# Nanobody mutants against an ASCH domain-containing protein

The target was an ASCH domain-containing protein from Actinomycetes: MTERRINIRKPYFDLIKNGVKTVEVRVGYPGMRKIAAGQVLVFRSGDESCRTEVVKVVEYPSFEAMADAEDIAAIGGDMGRGELLAACRDIYPPEKEALGVLAIHLRRPTT

Starting nanobody, numbered sequentially along the chain: EVQLVESGGGLVQPGRSLTLSCAASGFIFRAYFMGWYRQAPGKQRELVAAIRSKYIYYADSVKGRFTISRDNAKNSIYLQMNSLRPEDTALYYCARERMHSDDEDGLYWGQGTQVTVSS

The two are predicted to dock like this:
């Protein structure tokens, strides 16, 4: 399976690299819906990259449903529920949220 | 409306110190990484430092000289710049980071404050 590259801002890239962030949140664009368990995602920030494997993808009808079901610390570190929702809604307006919310569960390869 | 107002820039001699401040409004301040970017003439903007809670980033070029700090009660971040060098000369911008932008449009910027390090 071809590696998939995903751009992310440096501070959030570091959270993935350090193992604090193990859940990536996206909306249900057709391309994002092709991400499945076992796929390698390569997160990029500038010249740096971090390899991960998809464990599972869980779909929610809203960011609120996701925040109720997921471990918020795995998405944003020590971020609270209200803070997570504000950040998601800033990135994705309601029409994008309506495409579906994807919680992409990641692990760092051990070998 | 997101507003970011920088202050504290100026002209200083090499080896001296400055403190930059940024006052933020119009959003849930604690939810975001806040950062300092700088842009020297003819160069692209570069991330200098960023902070959210206990998570702090520094560019290699400023580690040990610059300290970012955050006061959530005042909706403010600060950059203490010690041992300034001519290479630190730049327009410094306060920024609120967005997690998933694939381009620069995902950042909110202040107007910038000029720091000039010259003898």
């Amino acid at each position: 399976m071809t590696e998939r590259r995903i751009n992310i801002r440096k501070p959030y890239f570091d959270l993935i690299k350090n193992g604090v962030k193990t859940v990536e949140v996206r909306v249900g664009y057709p391309g994002m819906r092709k991400i499945a368990a076992g796929q390698v995602l390569v997160f990029r920030s500038g010249d740096e990259s971090c390899r991960t494997e998809v464990v599972k993808v869980v779909e929610y009808p809203s960011f609120e449903a996701m925040a109720d079901a997921e471990d918020i610390a795995a998405i944003g570190g020590d971020m609270g529920r209200g803070e997570l929702l504000a950040a998601c809604r800033d990135i994705y307006p309601p029409e994008k949220e309506a495409l579906g919310v994807l919680a992409i569960h990641l692990r760092r390869p051990t070998t | 409306e997101v507003q970011l107002v920088e202050s504290g820039g100026g002209l200083v001699q090499p080896g001296r110190s400055l403190t930059l401040s940024c006052a933020a409004s119009g959003f849930i301040f604690r939810a975001y990484f806040m950062g300092w970017y700088r842009q020297a003439p003819g160069k692209q903007r570069e991330l200098v430092a960023a902070i959210r809670s206990k998570y702090i980033y520094y560019a290699d070029s400023v580690k040990g000289r610059f300290t970012i700090s955050r006061d959530n009660a005042k909706n403010s971040i600060y950059l203490q710049m010690n041992s300034l060098r001519p290479e630190d000369t730049a327009l410094y911008y306060c920024a609120r980071e967005r997690m998933h932008s694939d381009d620069e449009d995902g950042l909110y910027w202040g107007q910038g404050t000029q720091v000039t390090v010259s003898s």

All structures and effects on binding were a prediction model's estimates, presumably reasonable but never measured.

(1) The CDR1 mutation p.Tyr32Ile decreased predicted affinity. Tyr32 had rested against Asp90 in a target helix, but the mutant could not be placed reliably on the target, leaving its contacts unknown. A shorter, branched side chain may have been a poor substitute for the flat ring. The starting sequence remained the working design.

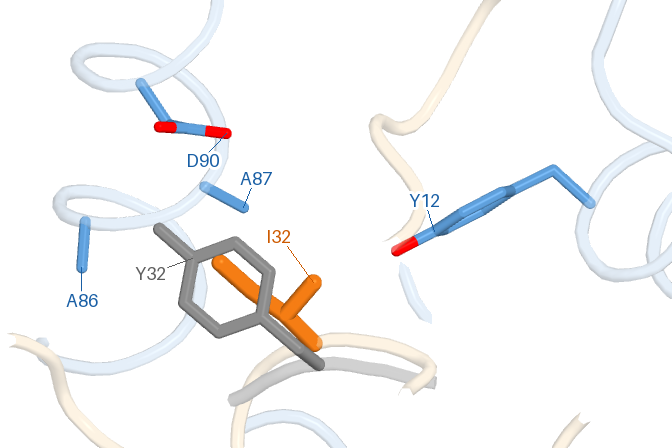
The p.Tyr32Ile site, with the old side chain in gray, the new one in orange, and target Tyr12, Ala86, Ala87 and Asp90 in blue. These views use one predicted model apiece and draw its polar contacts as dashes; only those that persist from model to model count as bonds in the text.

(2) With p.Glu97Val in CDR3, predicted binding was weaker, and the mutation was dropped. Glu97 had lain against target Pro11. No dependable binding arrangement emerged for the mutant, so contacts could not explain the loss, although valine may have been too short to cover this patch.

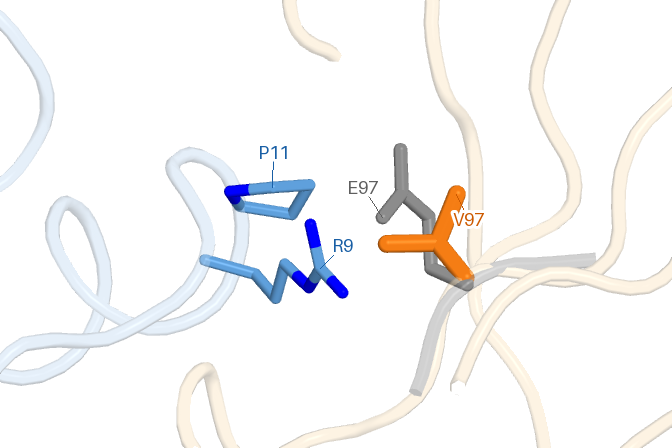
The p.Glu97Val site beside target Arg9 and Pro11.

(3) In CDR2, p.Tyr57Ser increased predicted affinity. Serine preserved the packing that tyrosine had made against target Lys10 and added a hydrogen bond to target Asp14. A hydroxyl held close to the backbone apparently suited this charged helical surface better than one at the tip of a large ring. Ser57 entered the working design.

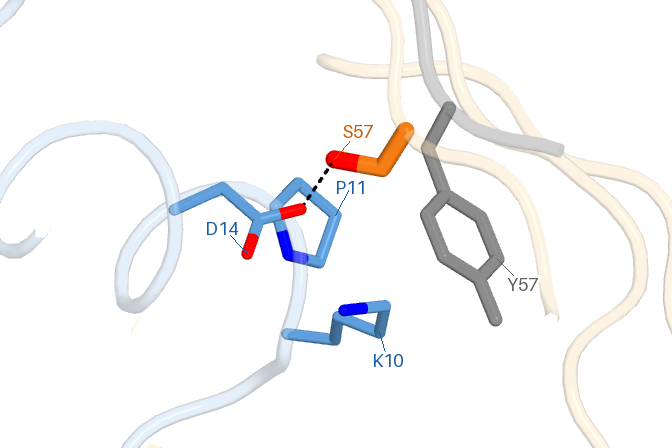
The p.Tyr57Ser site with target Lys10, Pro11 and Asp14.

(4) The modelled interaction became stronger with p.Tyr32Phe in CDR1, which was also carried forward. Tyrosine had packed against target Asp90, whereas phenylalanine met both Asp90 and Ala87. Together with the isoleucine result, this suggested that the site favored an aromatic ring, and that removing the hydroxyl let it settle against the nonpolar alanine.

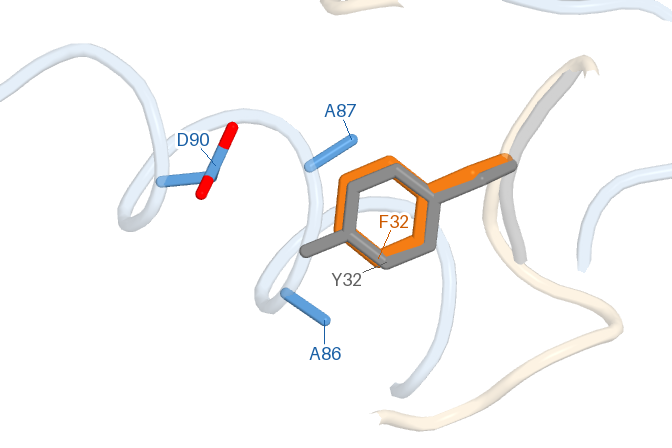
The p.Tyr32Phe site with target Ala86, Ala87 and Asp90.

(5) The CDR2 mutation p.Arg52Leu was predicted to diminish binding sharply and was rejected. Arg52 had held a target loop through a hydrogen bond to the Gly76 backbone, a salt bridge with Asp78 and packing against Met79. Leucine only grazed Gly76. Binder Ser53 gained packing against target Asp78, but binder Tyr55 lost its hydrogen bond to that residue's backbone. The loop probably needed arginine's reach, charge and hydrogen-bond donors.

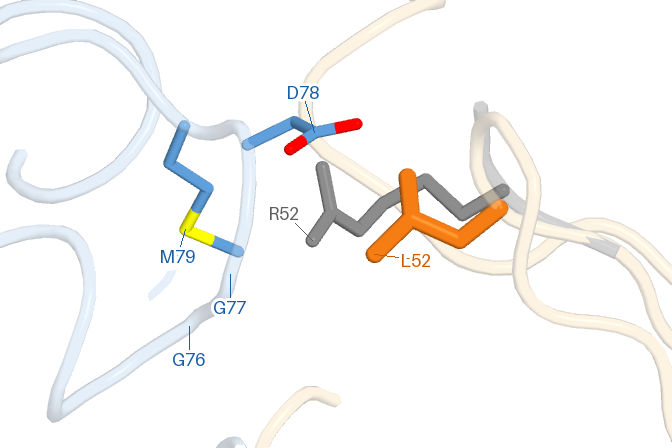
The p.Arg52Leu site with target Gly76, Gly77, Asp78 and Met79.

(6) After p.Asp103Glu in CDR3, predicted affinity was essentially unchanged. In the working design, Asp103 only brushed target Arg9, and the longer glutamate found no lasting partner. The position seemed too peripheral for an exchange between acids to matter, and Asp103 stayed.

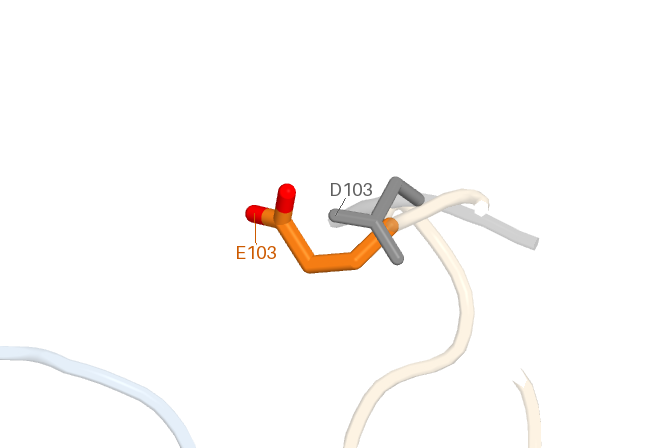
The p.Asp103Glu site, with no target residue near enough to be drawn.

(7) Predicted binding was far weaker with p.Phe33Leu in CDR1. Phe33 had packed against target Pro11, Tyr12 and Leu15, a largely nonpolar helical patch. The mutant's position on the target was too uncertain to assign contacts. Because leucine is also hydrophobic, the ring's size and shape were the likelier requirements. Phe33 was retained.

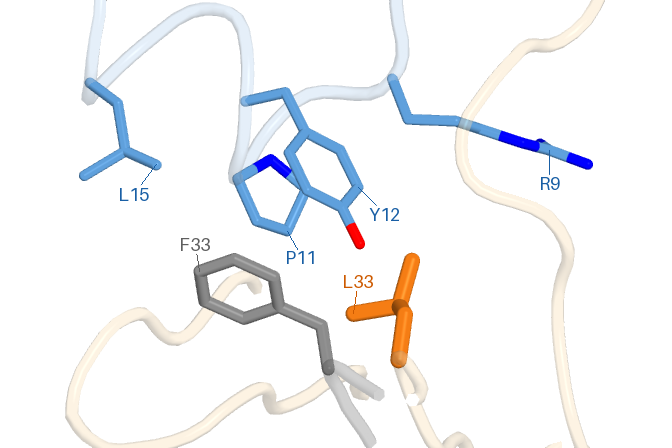
The p.Phe33Leu site with target Arg9, Pro11, Tyr12 and Leu15.

(8) The CDR1 mutation p.Ala31Ile was expected to hurt binding and was not kept. Isoleucine lay against target Glu83, as alanine had, but the neighboring binder residue Phe32 lost its packing against target Ala87. The added bulk may have kept CDR1 from sitting closely along the helix.

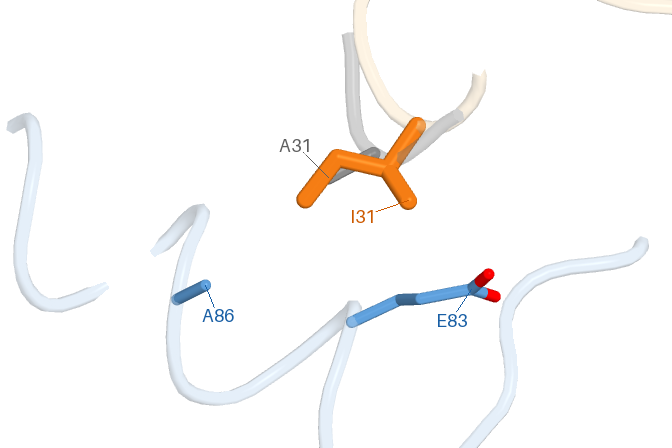
The p.Ala31Ile site beside target Glu83 and Ala86.

(9) In CDR3, p.Arg98Lys left the modelled interaction about as strong as before, and Arg98 stayed. Arginine had formed a salt bridge with target Asp90, hydrogen-bonded to its backbone and packed against target Ile91. Lysine merely skimmed target Arg9, Tyr12 and Asp90, while binder Phe32 gained contact with target Ala86. That gain and the conserved charge may have compensated, but the contacts did not fully explain the tolerance.

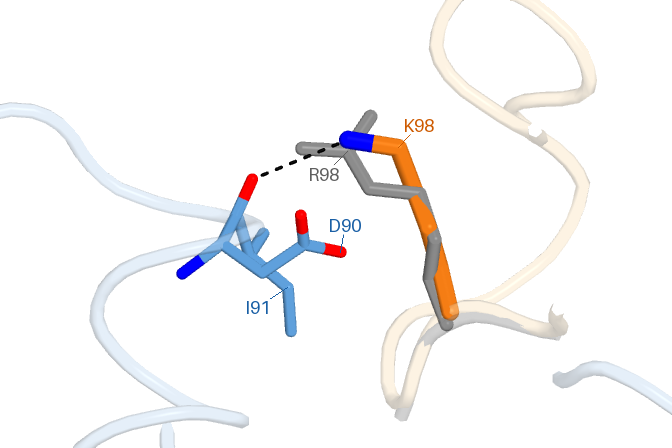
The p.Arg98Lys site beside target Asp90 and Ile91.

(10) Predicted affinity decreased steeply with p.Ser57Arg in CDR2. Serine's hydrogen bond to target Asp14 gave way to salt bridges with target Asp14 and Glu48. However, arginine, which packed against target Lys10 and Asp14, also brought its positive charge close to that lysine. Repulsion, perhaps with crowding, appeared to outweigh the new ion pairs. The working design kept Ser57.

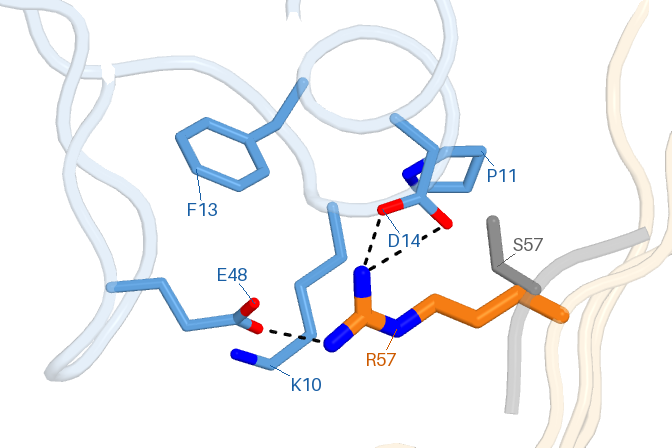
The p.Ser57Arg site with target Lys10, Pro11, Phe13, Asp14 and Glu48.

(11) The CDR3 mutation p.His100Glu made little difference to predicted binding and was not adopted. On the target, histidine had hydrogen-bonded to Tyr92 and the Val25 backbone and packed against Arg26, Ile91 and Tyr92. Glutamate kept the Tyr92 bond and Ile91 packing and formed a salt bridge with Arg26. The backbone bond disappeared, as did a salt bridge between binder Glu97 and target Arg9, so gains and losses plausibly cancelled.

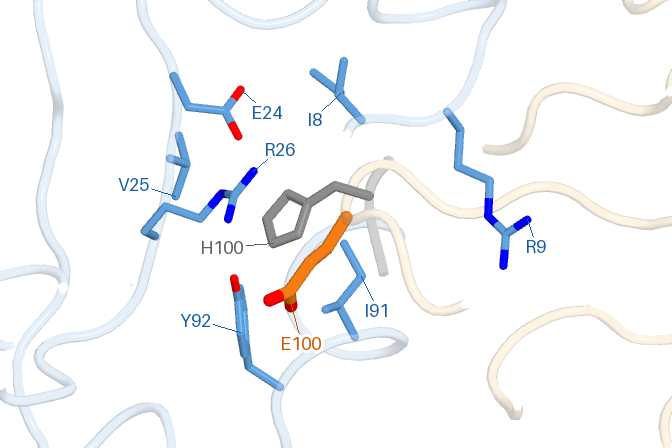
The p.His100Glu site with target residues including Arg9, Val25, Arg26, Ile91 and Tyr92.

(12) With p.Glu97Phe in CDR3, predicted affinity increased greatly, and Phe97 joined the working design. Glutamate had paired with target Arg9 and rested on target Pro11. Phenylalanine gave up the salt bridge but packed against both residues, and binder Met99 gained contact with target Ala87. Since valine had been unfavorable in the starting design, hydrophobicity alone was an unlikely explanation. A broad ring probably covered the proline and arginine as a small branched group could not.

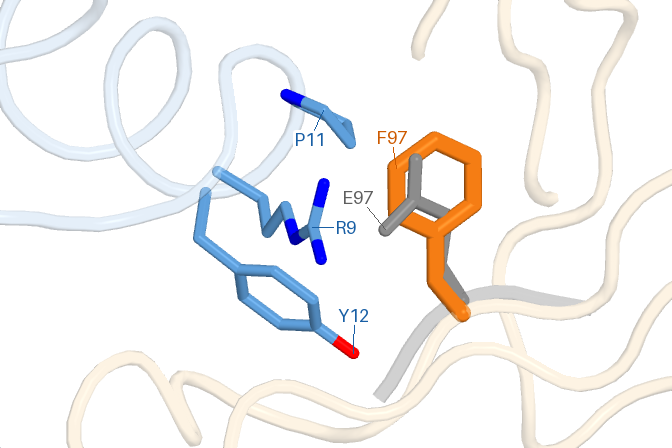
The p.Glu97Phe site with target Arg9, Pro11 and Tyr12.

(13) Repeated in the design carrying Phe97, the CDR1 mutation p.Ala31Ile made predicted binding much weaker. Isoleucine now reached target Ala86 as well as Glu83, but binder Arg30 and Phe32 lost their packing against target Glu83 and Ala87, respectively. In both backgrounds, a larger residue here seemed to dislodge neighboring contacts. Ala31 was retained.

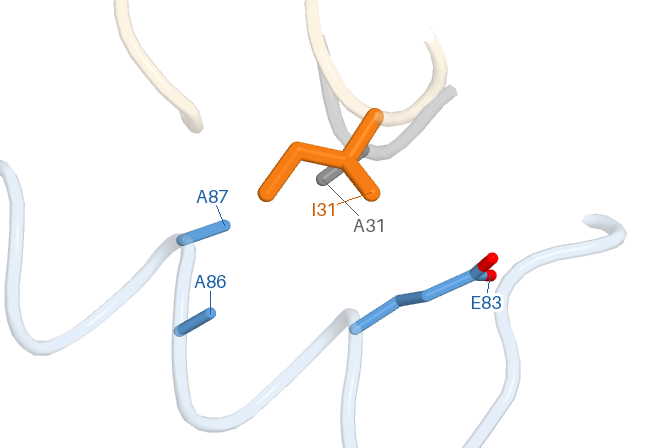
The p.Ala31Ile site with target Glu83, Ala86 and Ala87.

(14) The modelled interaction weakened with p.Ser57Gly in CDR2, so Ser57 stayed. Glycine maintained neither the packing against target Lys10 nor the hydrogen bond to target Asp14, and a new contact between binder Ile28 and target Ala86 did not make up the difference. Serine's advantage therefore seemed to involve its own contacts as well as its small size.

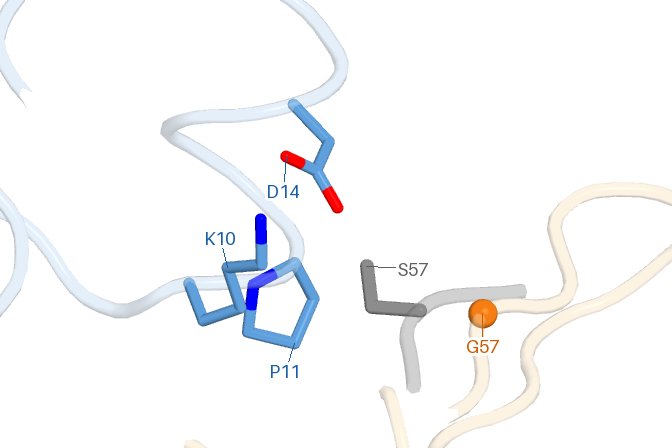
The p.Ser57Gly site with target Lys10, Pro11 and Asp14.

(15) In CDR3, p.Ser101Val was expected neither to help nor to hurt binding appreciably. Serine had made only glancing contact with target Ile91, whereas valine packed against target Ile8. The new nonpolar contact brought no clear benefit, for reasons the contacts did not reveal, and Ser101 was kept.

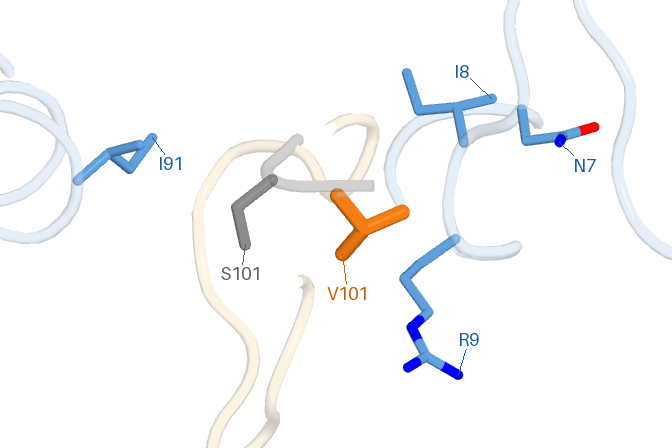
The p.Ser101Val site with target Asn7, Ile8, Arg9 and Ile91.

(16) The CDR3 mutation p.Leu107Ser was predicted to diminish binding and was discarded. Leucine had lain against target Arg9, which serine scarcely reached. Although charged at its tip, arginine has a hydrocarbon stem that offers a packing surface, and a small polar residue probably left it less well covered.

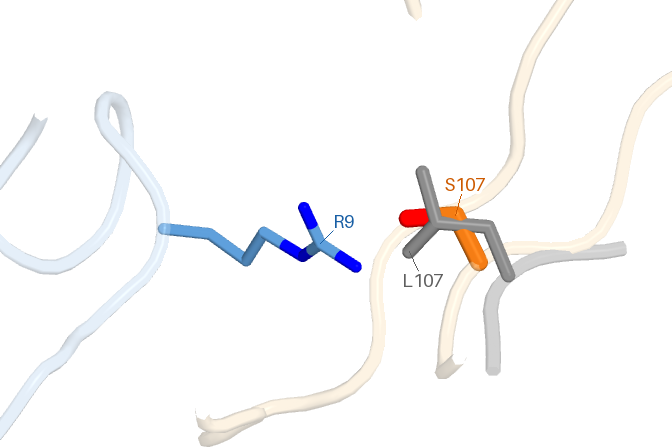
The p.Leu107Ser site beside target Arg9.

The best design overall carried p.Tyr32Phe/p.Tyr57Ser/p.Glu97Phe. Its interface was modelled with confidence, and its predicted binding was far stronger than that of the starting nanobody.

Final sequence: EVQLVESGGGLVQPGRSLTLSCAASGFIFRAFFMGWYRQAPGKQRELVAAIRSKYISYADSVKGRFTISRDNAKNSIYLQMNSLRPEDTALYYCARFRMHSDDEDGLYWGQGTQVTVSS

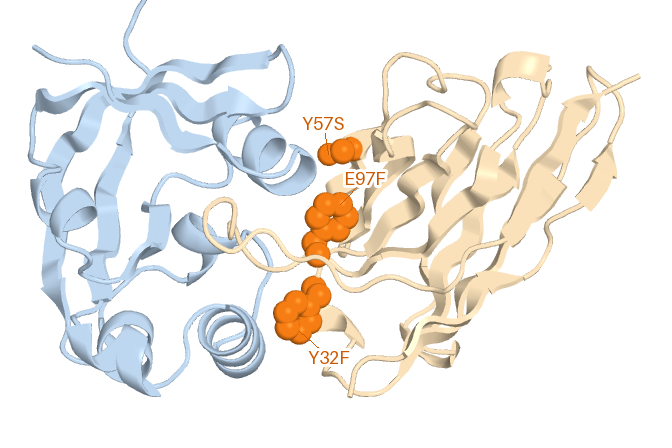
The whole final complex, with the target in pale blue, the binder in pale orange and the side chains that differ from the start as orange spheres.

The predictions favored aromatic rings at binder positions 33 and 97, around target Pro11, and phenylalanine at 32, against target Ala87 and Asp90. They also favored arginine at 52 for the target's Asp78 loop, a small hydrogen-bonding residue at 57 for target Asp14, and a sizeable nonpolar residue at 107 for target Arg9. Binder Tyr55, Arg96 and Met99 were among the other interface residues but were not varied. Positions 98, 100, 101 and 103 each tolerated the one substitution tried, without clear gain. The predictions argued against aliphatic residues in place of the rings or Arg52, added bulk at 31, a small polar residue at 107, and either a bulky side chain or none at 57, especially a long positive one beside target Lys10.